The binder covered a largely hydrophobic stretch of SecB, the protein-export chaperone from Moorella, running from the edge of a strand across a helix to a loop, with arginines among the nonpolar side chains.

Target sequence: MIDKSIESHLIFRGYKVLHLSYKLNQNFKSQKNKSIPLDFKVRTESTVDETNNEITVDLFCNIFEESPEKDNPFHLEVNLRGWFKTNSTVEKNELYRYAEINAPAILFPFLRTVVSSITMAANVPPVILPLVNINRLNELQKQ

The starting design was a 63-residue minibinder that met this surface with two helices and the loop between them: NSSLSKAEITLILLIILLTKMVIDKINFKKGKLDLSKEEYIESKKNMKIAAKYFIEKYKEETQ

Structure prediction before any mutation:
């Protein structure tokens, strides 16, 4: 089987969770017949190492961020770092485009998987982050 | 702390990812995703990259 990712200019090297924080709201009052809208934010930071053709992406995810105005069932923070490498034929402007656009989009499915796994293990209703264009979402969540 | 324990965790992550891909397809067909068709196709490619990563990791961990 030929893997198209082997032929691409952007190679995913792996990820790690850098930070994980889960806090149950023990005073949360569930209301029957009412679902709770998912409240989440994801911020992206990319770093380029031009010398080694390496890209690092950090995703900072906050779910049900604590607020005096909101009564949420729990608060979850996940900070995820992914590592990428390009081949030596990639031009500098392409390297930055990969870092800002393609690499965060590749890393986002891993964040979705981690969030689902954590909420399942915490025995709360599982959270499935919606499939979205992460770059558009990041732009909308800026101030 | 065995390699089998790591492989089992990797397999669980893969199953979670694949299950979400099915849900994403259903939601896209229902018009519930804020994605153009082109954006969904690109997102599906990225999900396949993640799936392949877990598959290769599982293979390594079971040897």
């Amino acid at each position: 089987m030929i893997d198209k990712s082997i032929e691409s200019h952007l190679i995913f090297r792996g990820y790690k969770v850098l930070h994980l924080s889960y806090k149950l709201n023990q005073n949360f009052k569930s209301q029957k017949n009412k679902s709770i809208p998912l409240d989440f934010k994801v911020r992206t930071e990319s770093t380029v190492d031009e010398t080694n053709n390496e890209i690092t992406v950090d995703l900072f995810c906050n779910i049900f961020e604590e607020s005096p105005e909101k009564d949420n069932p729990f608060h979850l923070e996940v900070n995820l770092r992914g590592w990428f490498k390009t081949n030596s034929t990639v031009e500098k402007n392409e390297l930055y485009r990969y870092a800002e656009i393609n690499a965060p989009a590749i890393l986002f499915p891993f964040l979705r998987t981690v969030v689902s796994s954590i909420t399942m293990a915490a025995n709360v209703p599982p959270v499935i982050l919606p499939l979205v264009n992460i770059n558009r979402l990041n732009e909308l969540q800026k101030q | 702390n065995s390699s089998l324990s790591k492989a089992e965790i990797t397999l669980i992550l893969l199953i979670i990812l694949l299950t979400k891909m099915v849900i994403d397809k259903i939601n896209f067909k229902k018009g519930k995703l804020d994605l153009s068709k082109e954006e969904y196709i690109e997102s599906k490619k990225n999900m396949k990259i993640a799936a392949k990563y877990f598959i290769e990791k599982y293979k390594e961990e079971t040897q």

All structures and binding outcomes here were predicted by computer, not measured. Each design was an edited copy of the current lead, the best binder sequence up to that point.

Computed against the starting design, asparagine in place of Asp24 with methionine in place of Ile49 was strongly negative for binding. Asp24, on the first helix, had formed a salt bridge with target Arg112 and touched Leu131, while Ile49, on the second, had rested on target Ile106. The variant had no reliable placement. Losing the charge was a plausible cause, but the two edits could not be separated.

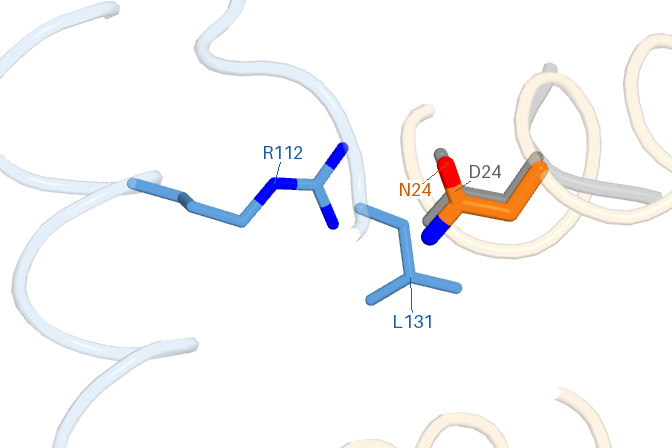
Asparagine in place of Asp24, overlaid on the earlier pose, with the old side chain gray, the new one orange, and target Arg112 and Leu131 blue. The close-ups each come from a single predicted structure, whose polar contacts are dashed; the text counts only contacts that most of the models share.

What aspartate in place of Asn46 did to predicted binding was reduce it. Asn46, on the second helix, had lain against target Ala105 and Ile106, and the edited binder's position was uncertain. The two side chains are similar in shape, so the likely cost was a charge beside nonpolar groups.

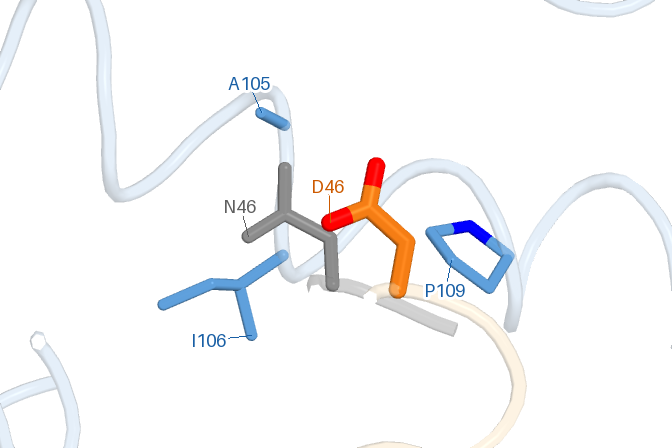
Aspartate in place of Asn46, with target Ala105, Ile106 and Pro109.

Here alanine in place of Met47 and isoleucine in place of Tyr53 were examined, and modelled binding was greatly diminished. From the second helix, Met47 had reached target Pro109 and Leu131, and Tyr53 had covered target Phe12, Gly14, Tyr15 and Phe110. No convincing complex emerged. Both edits removed bulk, and either could have left hydrophobic surface uncovered.

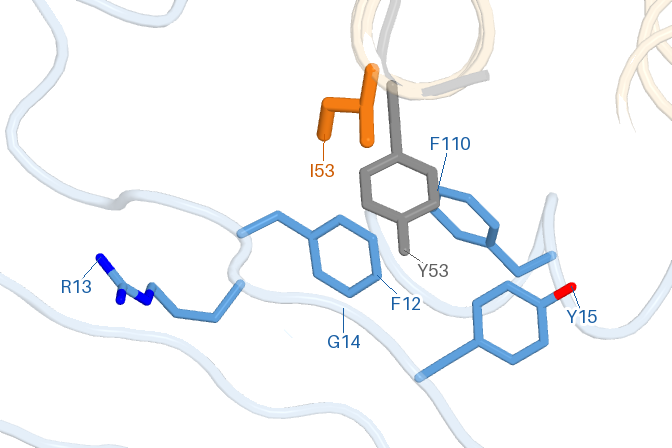
Isoleucine in place of Tyr53, overlaid near target Phe12, Gly14, Tyr15 and Phe110.

Glutamine in place of Met47, computed against the current lead, was positive for binding. Glutamine stayed on target Pro109 and traded the Leu131 contact for a hydrogen bond to Arg112, while binder Lys20 lost its bond to that arginine's backbone. An amide with about methionine's reach seemed to suit this border between nonpolar and charged surface. This design became the current lead.

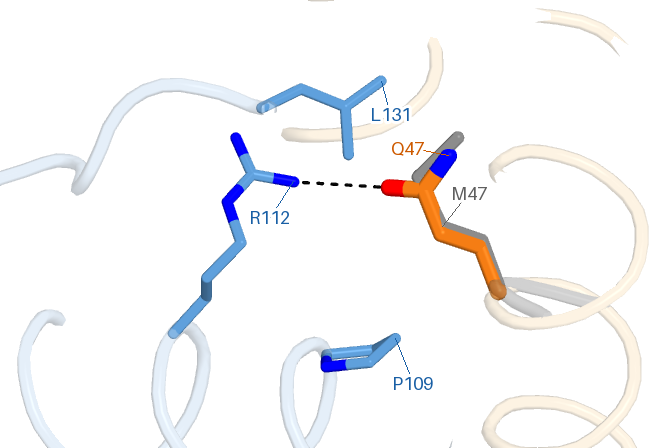
Glutamine in place of Met47, with target Pro109, Arg112 and Leu131.

The predicted effect of isoleucine in place of Leu33 was to reduce binding. Either side chain at this loop position touched target Leu131, but binder Glu39 no longer nestled against target Asn133. Branching closer to the backbone may have shifted the loop and its neighbours.

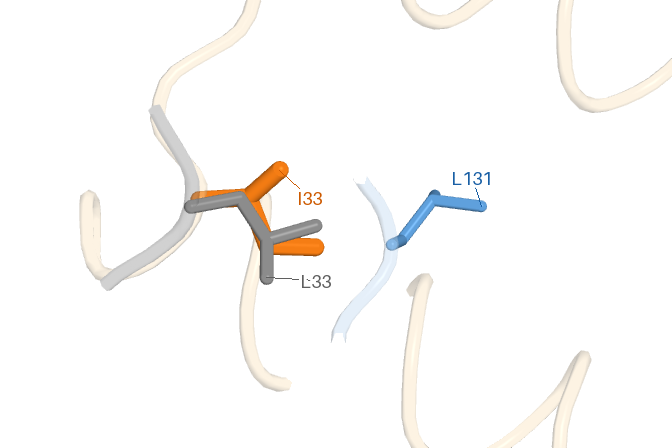
Isoleucine in place of Leu33, with target Leu131.

When asparagine in place of Glu42 was examined, expected binding was diminished. Neither residue at this second-helix position kept a consistent contact with the target. Elsewhere, binder Ile16 lost touch with target Ser117, but the contacts did not readily explain the result.

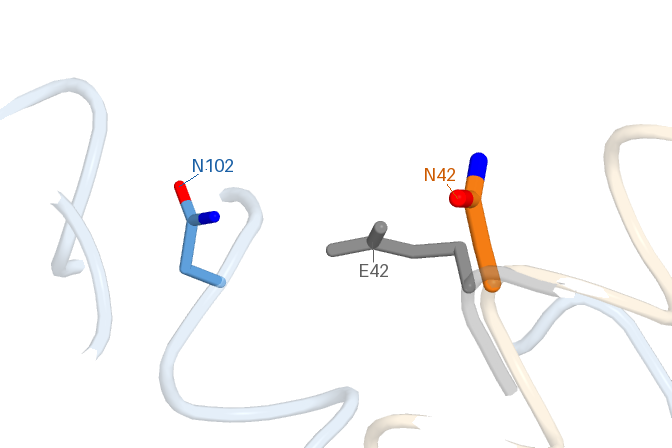
Asparagine in place of Glu42, with target Asn102.

Computed against the current lead, phenylalanine in place of Leu35 was strongly negative for binding. The ring met the same target loop residues, Leu131, Val132 and Asn133. Binder Lys20 gained hydrogen bonds to target Arg112 and Ser116, and binder Asp34 gained one to target Asn133. However, binder Leu13 left target Thr113, and binder Ile16 left target Ser117 and Met120. Extra bulk in the loop may have levered the first helix away.

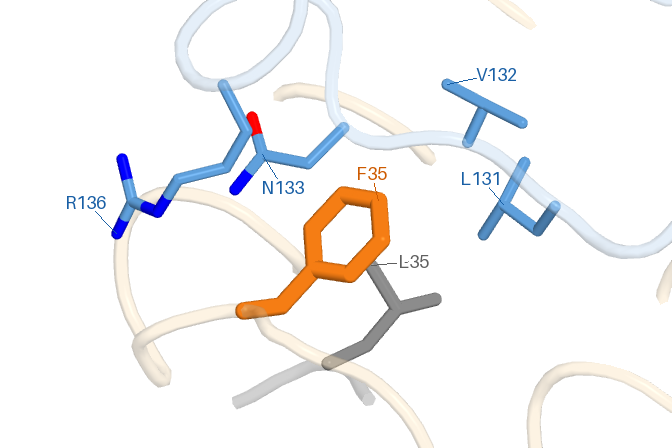
Phenylalanine in place of Leu35, with target Leu131, Val132 and Asn133.

What glutamate in place of Asp24 and tyrosine in place of Asp34 did together was sharply reduce predicted binding. Asp24 had paired with target Arg112, and Asp34, in the loop, had held target Arg136 through a salt bridge and a backbone hydrogen bond. The variant could not be positioned with confidence. One edit lengthened an acid and the other removed one, so either pairing might have failed.

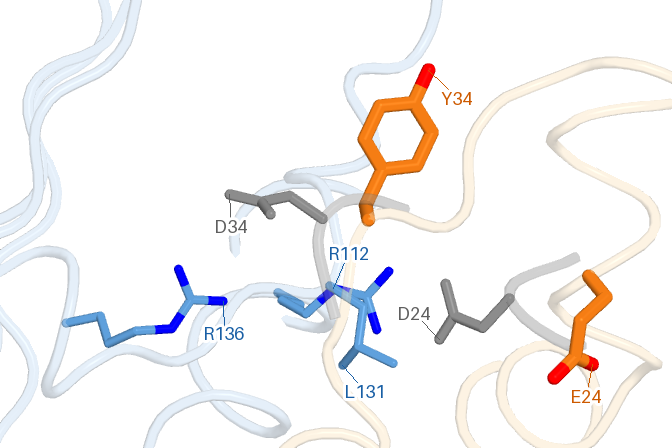
Glutamate in place of Asp24 and tyrosine in place of Asp34, overlaid near target Arg112, Leu131 and Arg136.

Here tyrosine in place of Glu39 was examined, and computed binding was greatly diminished. Glu39, early in the second helix, had formed a salt bridge with target Arg136 and a hydrogen bond with Asn133. A bulky neutral ring probably could not replace that arrangement, and no dependable binding mode remained.

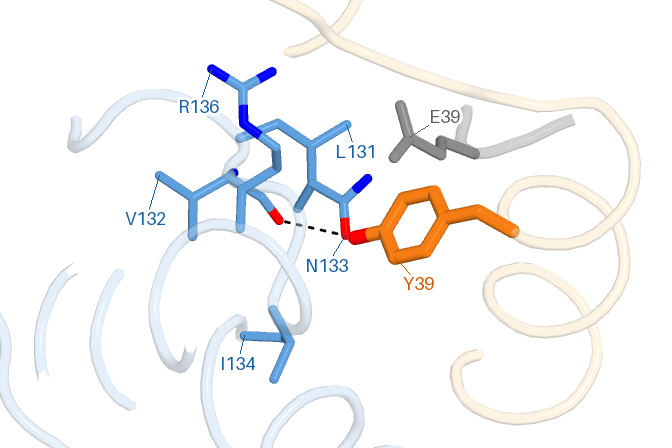
Tyrosine in place of Glu39, with target Leu131, Asn133 and Arg136.

Asparagine in place of Leu17 with glutamine in place of Glu39 was computed to be strongly negative for binding. Leu17, on the first helix, had only grazed target Pro109 and Thr113, whereas Glu39 had balanced the charge of target Arg136. The resulting complex was ill defined. The missing charge, the new polar group at position 17, or both could have been responsible.

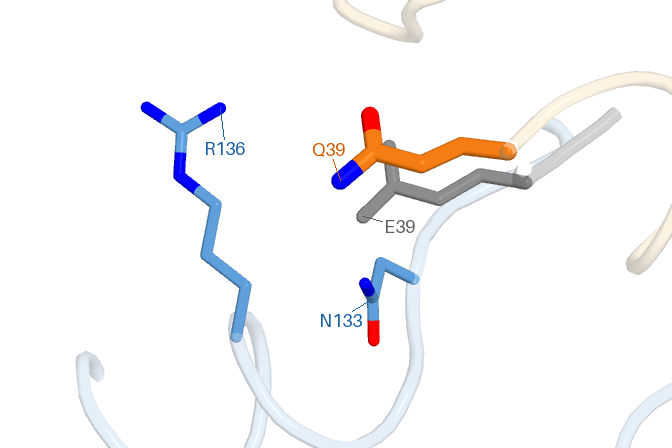
Glutamine in place of Glu39, with target Asn133 and Arg136.

What tyrosine in place of Asp24 did to modelled binding was reduce it severely. The aspartate had bridged to target Arg112 while fitting beside Leu131, and with tyrosine the binder found no settled position. This single edit showed that the site mattered by itself, probably through charge, compactness or both.

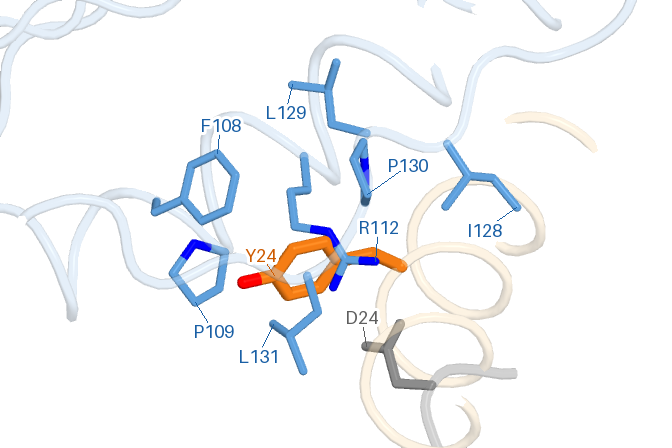
Tyrosine in place of Asp24, overlaid near target Arg112, Ile128 and Leu131.

With lysine in place of Leu17 and valine in place of Ile49, predicted binding was greatly diminished. The variant gave no trustworthy contacts to compare. Lysine may have put a charge in a sheltered spot near target Pro109 and Thr113, and valine may have fallen short of target Ile106, but neither was tested alone.

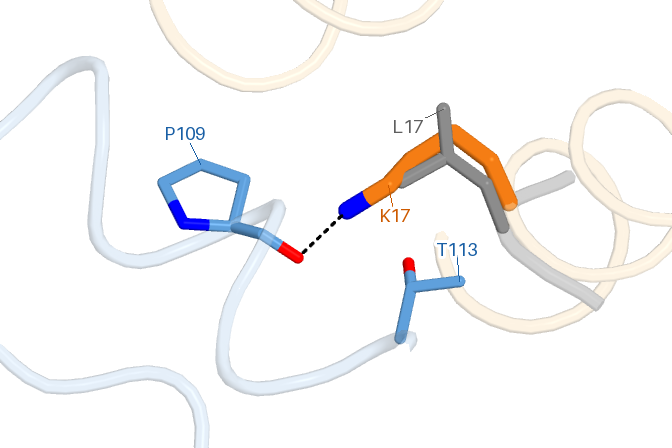
Lysine in place of Leu17, with target Pro109 and Thr113.

Computed against the current lead, leucine in place of Ala50 was strongly negative for binding. The alanine's methyl group had sat against target Phe110, and the variant lacked a clear docking arrangement. The second helix probably ran too close to the target there to admit a larger side chain.

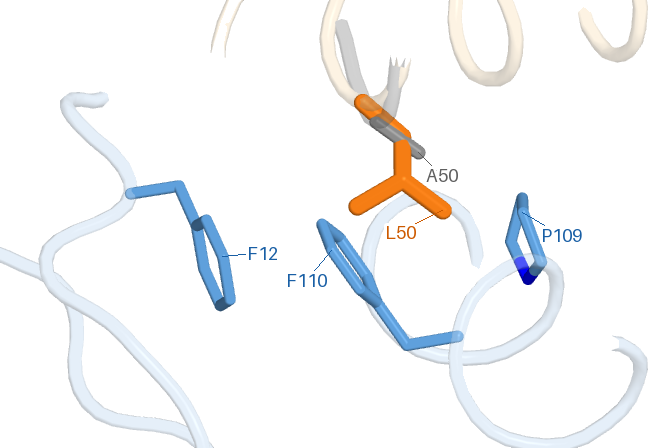
Leucine in place of Ala50, overlaid near target Phe12, Pro109 and Phe110.

The expected effect of glutamine in place of Leu35 was to reduce binding steeply. Leucine had lain along target Leu131, Val132 and Asn133, and without it the binder's placement became doubtful. An amide pays to shed water, and this patch apparently offered little in return.

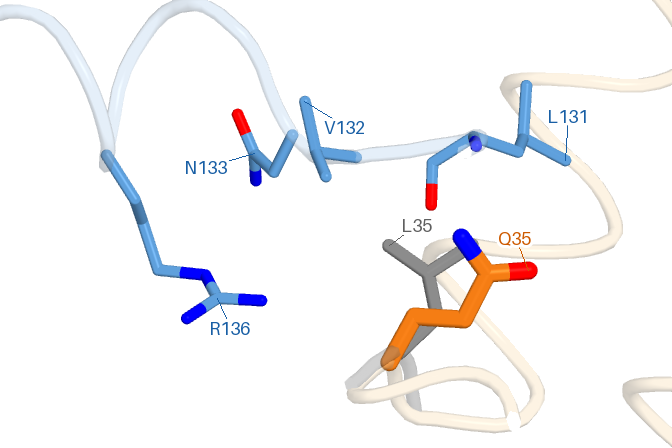
Glutamine in place of Leu35, overlaid near target Leu131, Val132 and Asn133.

Here lysine in place of Phe54 was examined, and modelled binding was greatly diminished. Phe54, on the second helix, had clustered with the rings of target Tyr15 and Phe110. No credible complex formed with lysine, whose flexible, charged side chain was presumably a poor partner for them.

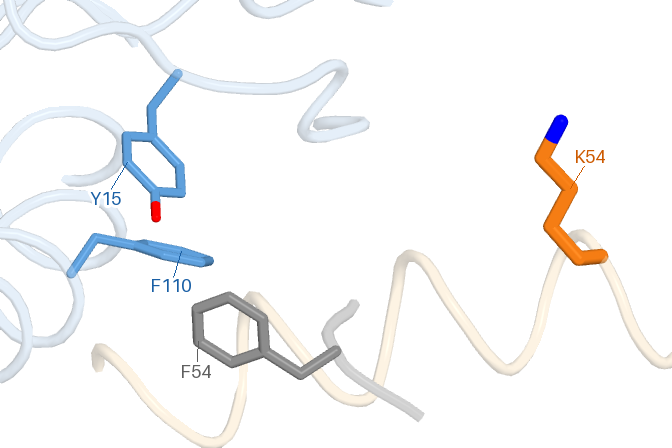
Lysine in place of Phe54, overlaid near target Tyr15 and Phe110.

Computed against the current lead, phenylalanine in place of Lys20 was positive for binding. The lysine, on the first helix, had hydrogen bonded to target Thr113 and leaned on Arg112 and Ile128. Phenylalanine gave up the bond, kept the other contacts and added target Ser116. Binder Ala50 also reached target Pro109, while binder Ile16 slipped off target Ser117. Removing a positive charge beside the arginine and adding nonpolar surface could both have helped. This design, still carrying Gln47, became the current lead.

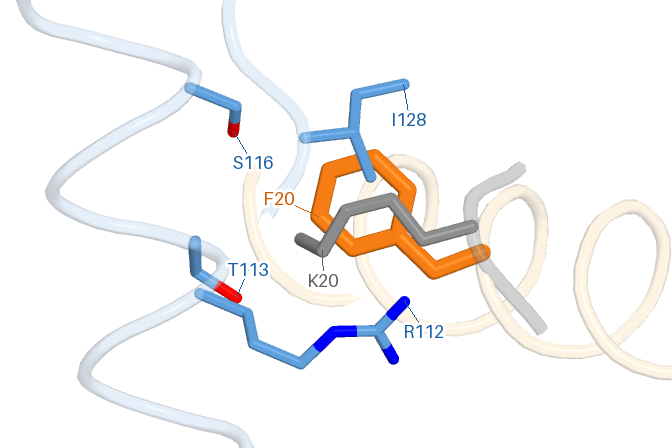
Phenylalanine in place of Lys20, with target Arg112, Thr113, Ser116 and Ile128.

What serine in place of Asn46 and arginine in place of Gln47 did to predicted binding was essentially nothing. Serine stayed against target Ala105 and Ile106. Arginine kept target Pro109 and gained Leu131 but lacked the hydrogen bond to Arg112. The edits may each have been neutral or may have cancelled, and neither was carried forward.

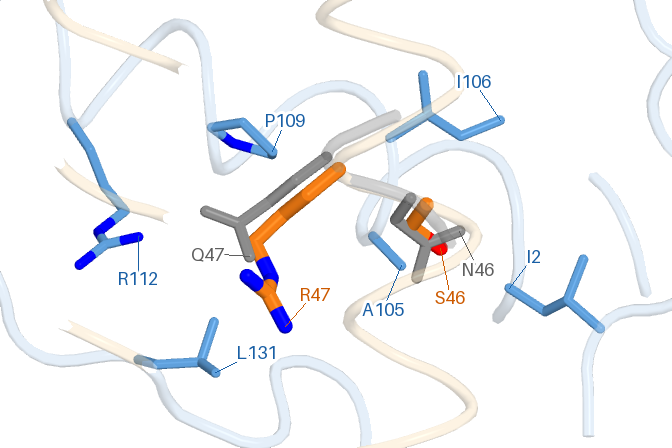
Serine in place of Asn46 and arginine in place of Gln47, with target Ala105, Ile106, Pro109, Arg112 and Leu131.

Here leucine in place of Phe20 and alanine in place of Ser43 were examined, and computed binding was enhanced. Leucine retained target Arg112 and Ile128 but not Ser116. Alanine, on the second helix, touched target Leu131 as serine had, and binder Gln47 now joined it there. Both new residues favor helices and may have allowed a closer fit, though neither could be credited alone. Both passed into the current lead.

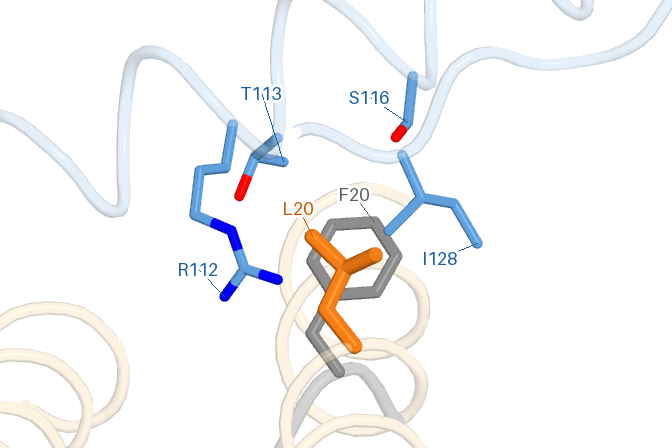
Leucine in place of Phe20, with target Arg112, Thr113, Ser116 and Ile128.

Glutamine in place of Glu39, computed alone against the current lead, was strongly negative for binding. The glutamate had engaged target Asn133 and Arg136, and the variant could not be reliably placed. Glutamine has nearly the same shape and can still hydrogen bond, which pointed to the salt bridge as the important loss.

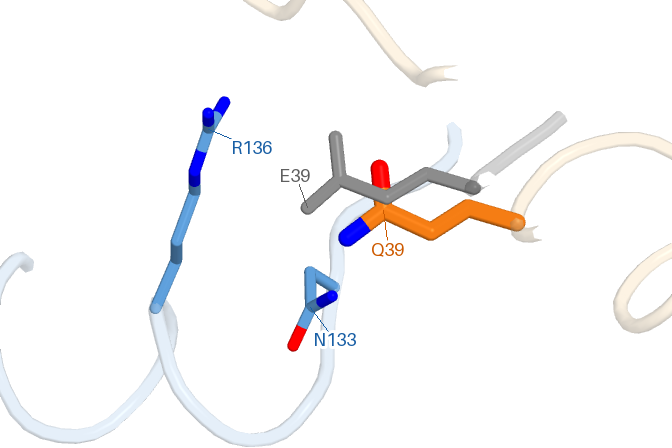
Glutamine in place of Glu39, with target Asn133 and Arg136.

The best design overall, predicted to bind far better than the start and with a confidently modelled interface, had leucine in place of Lys20, alanine in place of Ser43 and glutamine in place of Met47: NSSLSKAEITLILLIILLTLMVIDKINFKKGKLDLSKEEYIEAKKNQKIAAKYFIEKYKEETQ

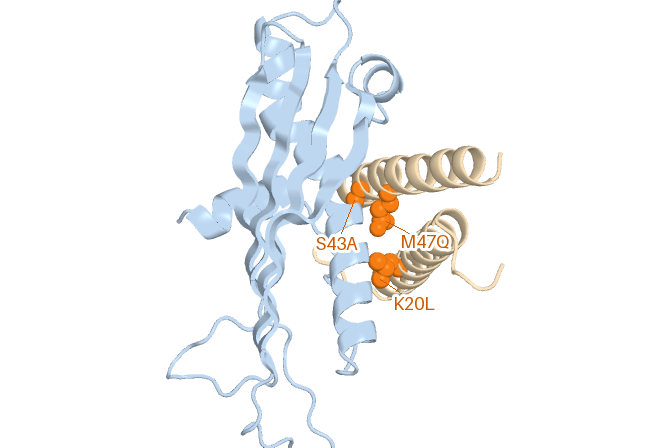
The whole final complex, with the target pale blue, the binder pale orange and the side chains that differ from the start as orange spheres.

On this face of SecB, the predictions favored close nonpolar packing with acids facing the arginines: binder Asp24 for target Arg112, and binder Glu39 for target Arg136. Binder Asp34 also paired with the latter, but was never edited alone. Near target Arg112, they preferred a hydrophobic residue to lysine at binder position 20, and glutamine to methionine at 47.

Around target Leu131, the favored binder residues were leucines at 33 and 35, alongside the untested Tyr40 and a small residue at 43. The aromatic patch around target Tyr15 and Phe110 was best served by a small binder residue at 50 and rings at 53 and 54, with the evidence cleaner for 54. Binder Leu13, Ile16 and Ile49 completed the nonpolar cover, although their individual worth was not established. The predictions argued against neutralizing Glu39, putting a ring at 24, enlarging 35 or 50, using isoleucine at 33, replacing Glu42 with asparagine, and bringing polarity or charge onto nonpolar surface, as with glutamine at 35, aspartate at 46 or lysine at 54.